A nanobody against a bacterial oxidative damage protection protein

The site on this bacterial oxidative damage protection protein mixes greasy side chains with charged ones and with exposed loop backbone. A binder has to cover the nonpolar surface without leaving polar groups short of partners. All binding effects described here are predictions, drawn from computed structures and not from measurement.

Target: MPEADPNRLVHCKKLDRELPGLAKPPFPTDLGKFVYENVSKEAWDLWLQESVRYINTYRVDLSSREGTEFMMKQLRIWLGLEEGEQAATAWTPPEE

Starting nanobody, numbered sequentially along its chain: QVQLVESGGGMVQPGGSLRLSCAASGFDLEEYAMSWVRRAPGKGPEWVSTIAPGVDLASYAESVEGRFTISRDNAKNTLYLQMNSLKPEDTALYYCAKRNLGYRRGEYDYWGQGTQVTVSS

In silico complex, binder last:
């Protein structure tokens, strides 16, 4: 679990505040870069707490590729970067 | 003021391609998550794709993955959707939308008027 860097503030997209970010990306992927640049340590800790709920609810096998991919998808949804099966959001296009 | 203007729609045969554009003004596209959402006749809105702020990270609905590519040109402040291997079920009014990533929110702040894509044999 990456440590915080208290000297590197990010505008946390999840909490909408300037807060200390992570010391390094949590993954070597583009998603990891996004978290490093846009998600505070505080918000990341909230995700880690939430992720335990997904693991228990869906009986995720973290040793498998399928389990890891499921968790990365849930992270993208939690960050608002992907929508699940709910295409309808609080947003509705104007009527014609 | 914030404005999003979609273009590039039209009529195309199945298997064809189109590139949609969304010109943004009043904000920098690079700073926000941007999405394409479509509405087929008689149906509710369907999320198509999102591109993250600040990095080239994109997500797609399963129905379009492998066929559509979202991108942006920060110098032109324009969002794109490259649509390949088009199918009749892709027929819809396509909107670009600015997404709010705040806590407990996945809401869109602004959207355009949409651009019509019609795929017919």
């Amino acid at each position: 679990m990456p440590e915080a860097d208290p000297n590197r503030l990010v505008h946390c997209k999840k909490l909408d505040r300037e807060l200390p970010g992570l010391a390094k990306p949590p993954f070597p992927t583009d998603l990891g870069k996004f978290v490093y640049e846009n998600v505070s340590k505080e918000a990341w800790d909230l995700w880690l707490q939430e992720s335990v709920r997904y693991i228990n609810t869906y009986r995720v096998d973290l040793s498998s590729r399928e389990g890891t991919e499921f968790m990365m998808k849930q992270l993208r949804i939690w960050l608002g970067l992907e929508e699940g099966e709910q295409a309808a959001t609080a947003w509705t296009p104007p009527e014609e | 003021q914030v404005q999003l203007v979609e273009s590039g729609g039209g009529m195309v045969q199945p298997g064809g391609s189109l590139r949609l554009s969304c010109a943004a003004s009043g904000f920098d596209l690079e700073e926000y998550a941007m999405s394409w959402v479509r509405r087929a006749p008689g149906k509710g809105p369907e999320w198509v794709s999102t591109i993250a702020p600040g990095v080239d990270l994109a997500s797609y609905a399963e129905s379009v993955e492998g066929r559509f590519t979202i991108s942006r040109d920060n110098a032109k402040n324009t969002l794109y959707l490259q649509m390949n291997s088009l199918k009749p079920e892709d027929t819809a009014l396509y909107y670009c939308a600015k997404r709010n990533l705040g806590y407990r929110r996945g809401e869109y702040d602004y959207w355009g008027q949409g651009t019509q894509v019609t795929v017919s044999s």

At the start, the binder's CDR2 covers target D30, L31, F34 and L81. CDR3 reaches target K13, K14, G80 and E83, while framework residues gather around target W91. Each step makes one or more swaps in the template, the best binder so far.

The first step combines T50D and D56N in CDR2, where T50 rests against target L81 and D56 grazes target D30. The predicted takeaway is that binding deteriorates. No reliable pose emerges. A carboxylate beside leucine may be costly to bury, but the two swaps are not separated.

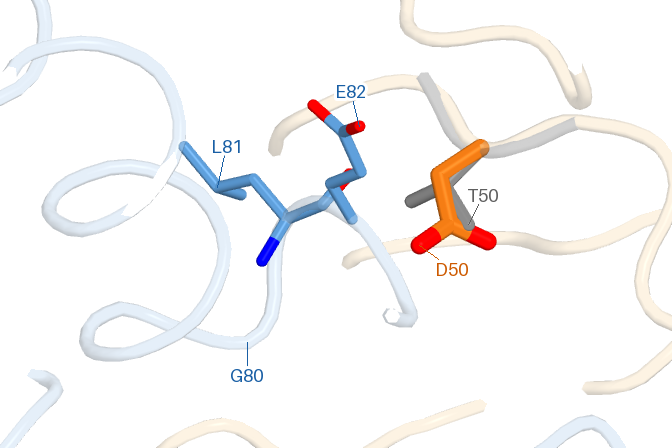
T50D, laid onto the earlier pose, near target G80, L81 and E82, with the old side chain gray, the new orange and the target blue. Throughout, dashed lines are the polar contacts of just the one model drawn; the discussion ignores those that don't recur across predictions.

Next come S59K and G106S. In CDR2, S59 hydrogen-bonds to the backbone of target L81 and touches E82; in CDR3, G106 skims target E83 and T89. The computed call is worse, with the binder's placement uncertain. Losing the serine's hydrogen bond is one possible cause.

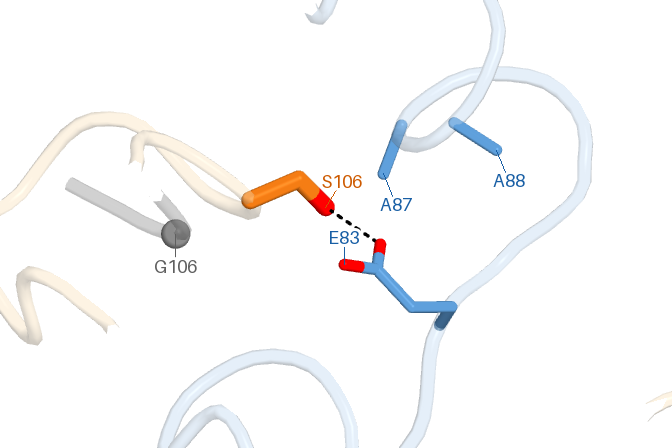
G106S near target E83, A87 and A88.

R104S shortens a CDR3 arginine that has no lasting target contact. The mutant is classed as affinity-neutral in the prediction, and the template stays. Serine finds no partner either, which probably explains the tolerance, although contacts shift elsewhere.

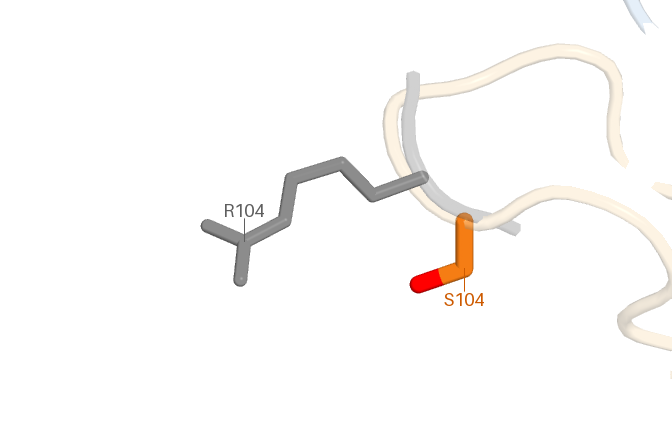
R104S, with no target residue close enough to draw.

T50I and R99K act on the same target loop. T50 meets target L81, while R99 of CDR3 hydrogen-bonds to the backbone of target G80 and forms a salt bridge with E83. Predicted recognition improves, and this variant becomes the template. Isoleucine still meets L81 and lysine keeps both polar links, so the contacts do not explain the gain.

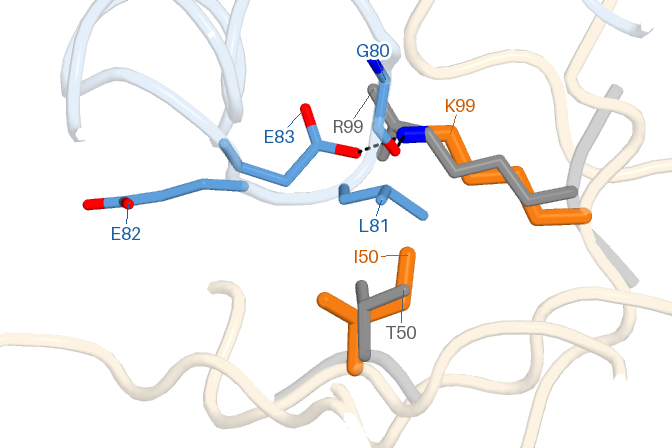
R99K and T50I beside target G80, L81, E82 and E83.

G102R and Y103M alter CDR3, where G102 brushes target K13 and K14, and Y103 lies against target L15. The variant seems, by computation, to bind less strongly than the template. Its pose is unresolved, though arginine may be unwelcome beside the lysines.

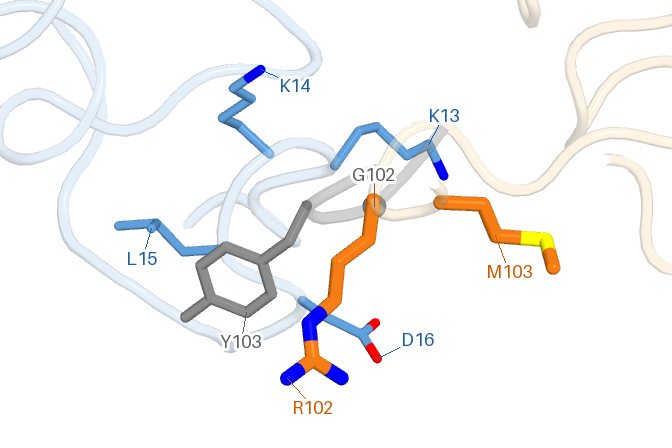
G102R and Y103M near target K13, K14, L15 and D16.

I50T restores threonine where isoleucine touches target L81. The swap improves predicted binding and is kept. The L81 contact persists, and a small, partly polar side chain may better suit the nearby loop backbone. The template now differs from the start only by R99K, which therefore earns credit for the earlier gain.

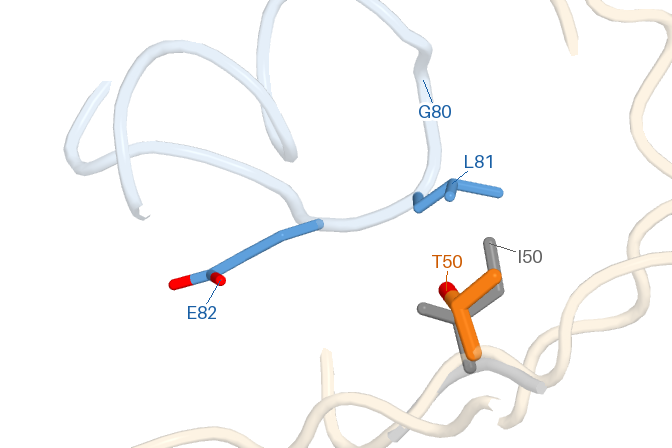
I50T beside target G80, L81 and E82.

E31D in CDR1 accompanies G102H. Both old residues lightly touch target K13, and the glycine also grazes K14. The takeaway is that modelled binding holds steady, so neither is kept. Histidine makes a backbone-to-backbone hydrogen bond with target K13 and leans on L15 and D16, while aspartate stays marginal. Added contacts need not bring a net gain.

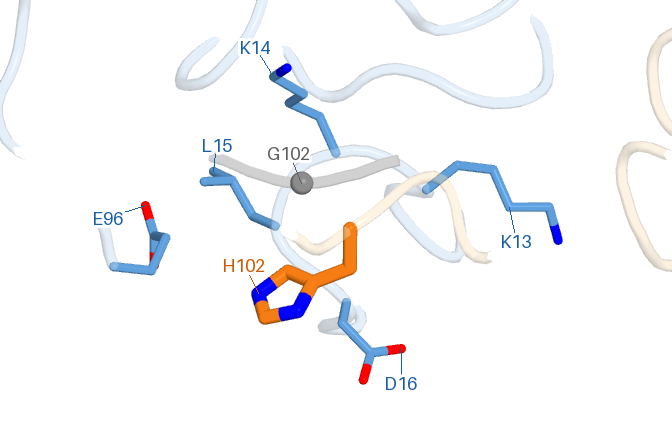
G102H near target K13, K14, L15, D16 and E96.

G102H is then paired with A52L, which replaces a CDR2 alanine lying against target F34 and L81. The predicted call is better, and both swaps enter the template. Leucine keeps the alanine's partners, histidine meets target L15, and binder L57 and S59 now press on L81. Fuller coverage of the hydrophobic patch is a plausible reason, though A52L is not tested alone.

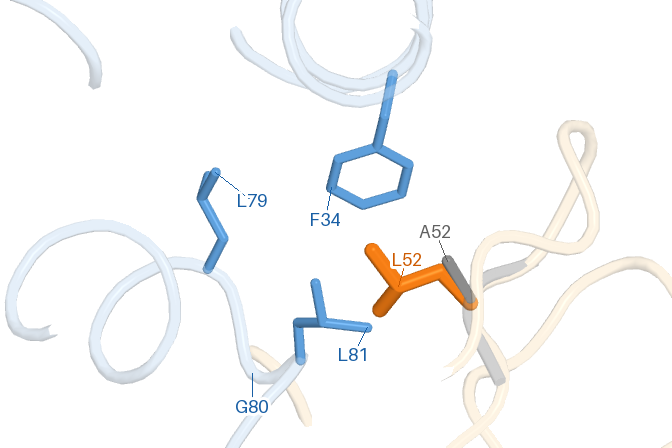
A52L among target F34, L79, G80 and L81.

K99R and H102G restore two starting residues, replacing the lysine linked to target G80 and E83 and the histidine on target L15. The predicted classification is affinity-reducing. Arginine keeps the lysine's links, but glycine gives up L15, and binder W111 loses target P93. Both swaps may contribute.

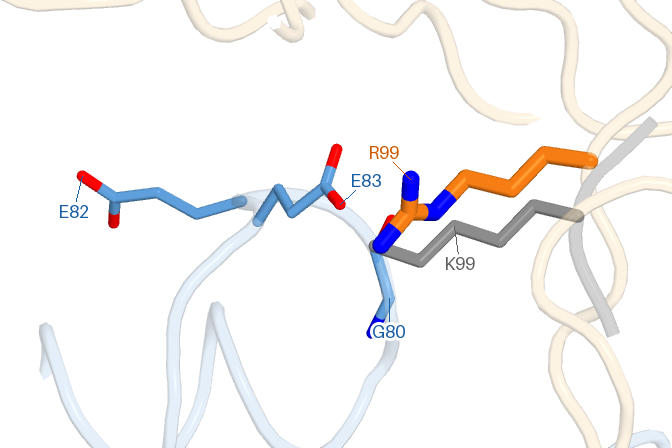
K99R beside target G80, E82 and E83.

The same lysine and histidine next undergo K99R and H102S. Modelled recognition is poorer than in the template. Serine hydrogen-bonds to target D16 and, through its backbone, to K13, but leaves L15. Arginine keeps the salt bridge without the G80 hydrogen bond. The new polar contacts apparently do not repay these losses.

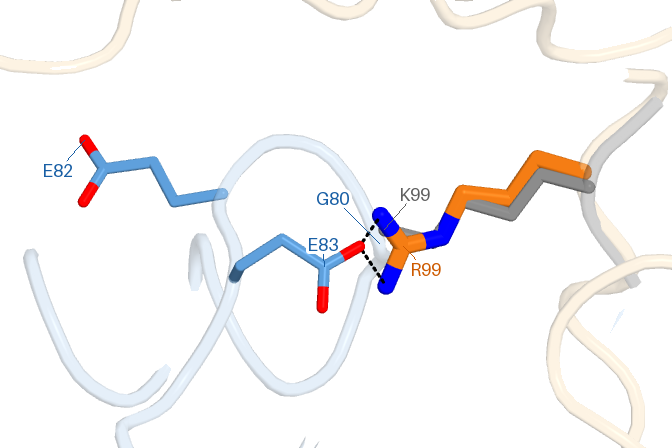
K99R near target G80, E82 and E83.

T50V exchanges a hydroxyl for a methyl in the residue touching target L81. This variant is expected to bind less strongly than the template. Valine still meets L81, but binder L101 loses target G80 and binder W111 loses target P93. Since the shape hardly changes and isoleucine also trails threonine, the hydroxyl probably matters, although no hydrogen bond from it to the target appears.

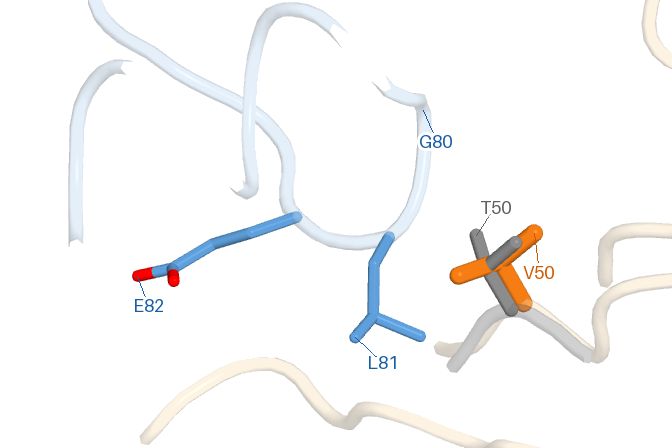
T50V beside target G80, L81 and E82.

L57Y and Y103T involve both CDR2 and CDR3. L57 sits against target D30, L31 and L81; Y103 pairs with the backbone of target K14 and covers K14 and L15. The swaps greatly weaken predicted binding, leaving no dependable pose. Tyrosine may crowd the CDR2 patch, and threonine may offer too little nonpolar surface.

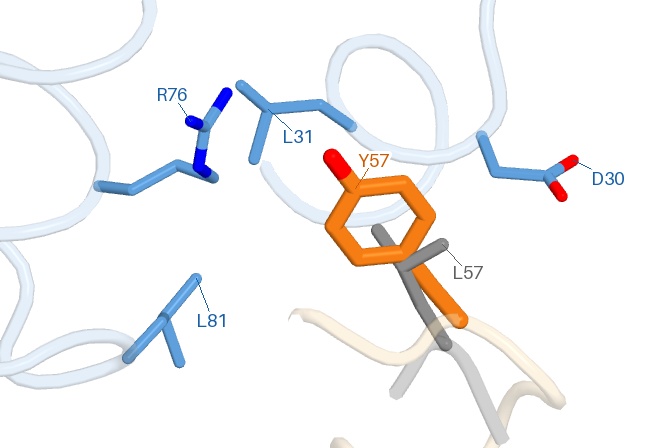
L57Y among target D30, L31, R76 and L81.

R104S returns on the present template, where the arginine still lacks a regular partner. The computed takeaway is unchanged binding, and the swap is not adopted. Serine is likewise unengaged, suggesting that this side chain contributes little.

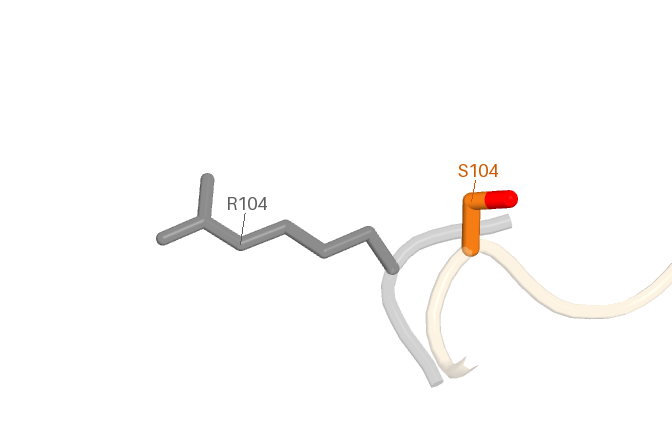
R104S, with no target residue within drawing distance.

L52V and Y103I introduce beta-branched residues in place of the leucine on target F34 and L81 and the tyrosine on target K14 and L15. The modelled call is far worse. Valine retains both partners, whereas isoleucine keeps only the backbone bond to K14, and some contacts with target W91 and P94 disappear. Branching close to the backbone may limit reach at either position.

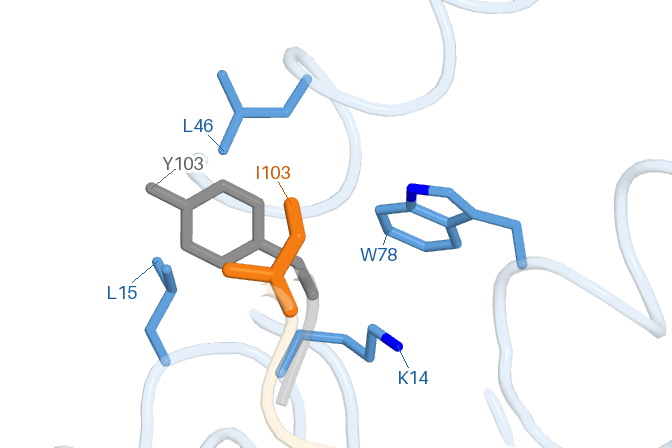
Y103I near target K14, L15, L46 and W78.

H102Y and Y108T change the histidine on target L15 and a CDR3 tyrosine that hydrogen-bonds to target E83 and rests on W91. The prediction classes this mutant as strongly affinity-reducing. No trustworthy pose is available, but threonine is probably too short to do the tyrosine's jobs, and the larger ring at 102 may add strain.

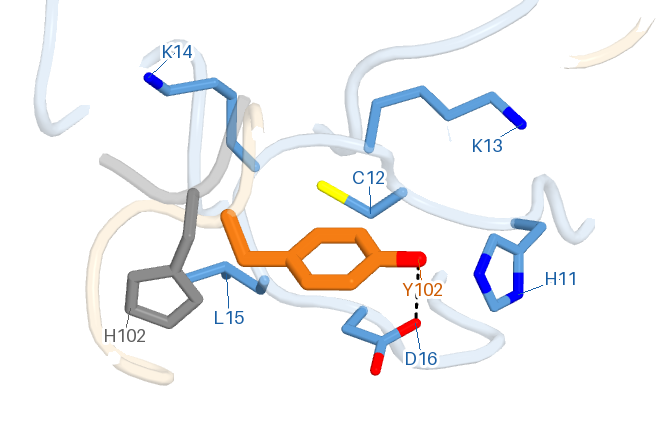
H102Y along target H11 through D16.

V55M and L57W enlarge two CDR2 residues, V55 on target K33 and F34, and L57 on target D30, L31 and L81. Predicted recognition is far poorer than in the template, and the binder cannot be placed with confidence. Both variants with an aromatic at 57 fare badly, hinting at limited room, though each carries a second swap.

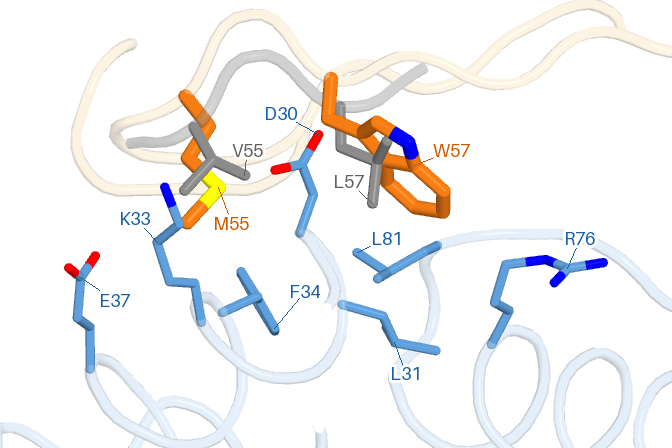
V55M and L57W near target D30, L31, K33, F34 and L81.

Y103L and E107S replace the tyrosine on target K14 and L15 and a CDR3 glutamate with no persistent contact. The variant seems, in the model, to bind more strongly, and becomes the template. Leucine preserves the backbone bond and packing with K14 and trades L15 for target W78, while binder W47 gains target W91. Leucine may fit this nonpolar spot better, but removing the glutamate's charge could also help.

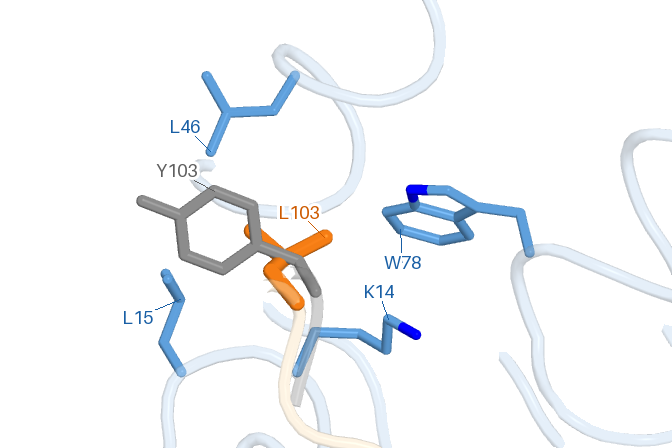
Y103L near target K14, L15, L46 and W78.

K99R and H102S are tried in this setting, where K99 holds target G80 and E83, and H102 bonds to the backbone of target K13 and covers K14 and L15. The pair weakens predicted binding. Arginine retains only the G80 hydrogen bond; serine keeps the K13 bond and adds one to target D16. The lost salt bridge and histidine packing are the likely costs.

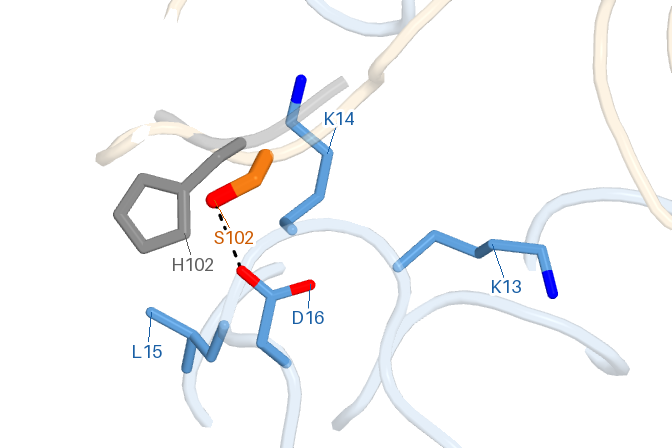
H102S near target K13, K14, L15 and D16.

The best design carries A52L, R99K, G102H, Y103L and E107S. It is predicted to bind far better than the start, with moderate confidence in its modelled interface.

Final nanobody: QVQLVESGGGMVQPGGSLRLSCAASGFDLEEYAMSWVRRAPGKGPEWVSTILPGVDLASYAESVEGRFTISRDNAKNTLYLQMNSLKPEDTALYYCAKKNLHLRRGSYDYWGQGTQVTVSS

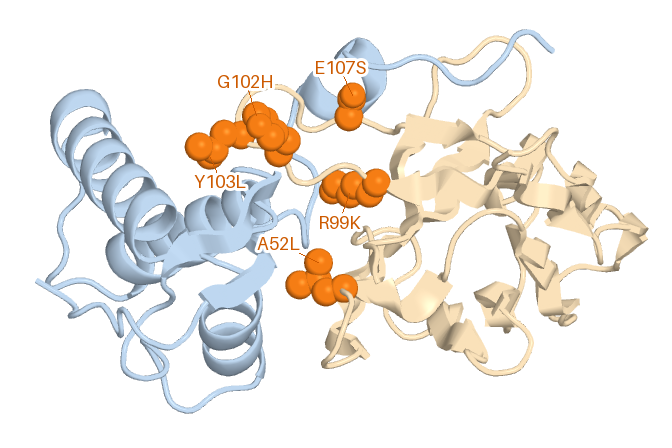
The whole final complex, with the target pale blue, the binder pale orange and side chains that differ from the start as orange spheres.

For this target, the predictions favor aliphatic side chains over its L31, F34 and L81 patch, supplied by binder L52, V55 and L57, with threonine at 50 and a backbone-bonding serine at 59. They prefer lysine to arginine at binder 99, facing target G80 and E83. Binder H102 and L103 pair with the backbone of target K13 and K14 while covering L15 and W78. Binder Y108 links target E83 and W91, and framework V37, P45, W47 and W111 surround that tryptophan. Binder 104 tolerates serine.

The predictions disfavor valine or isoleucine at binder 50. On the less direct evidence of paired swaps, they also argue against new charges at 50, 59 or 102, aromatics at 57, beta-branched residues at 52 or 103, and a short side chain at 108.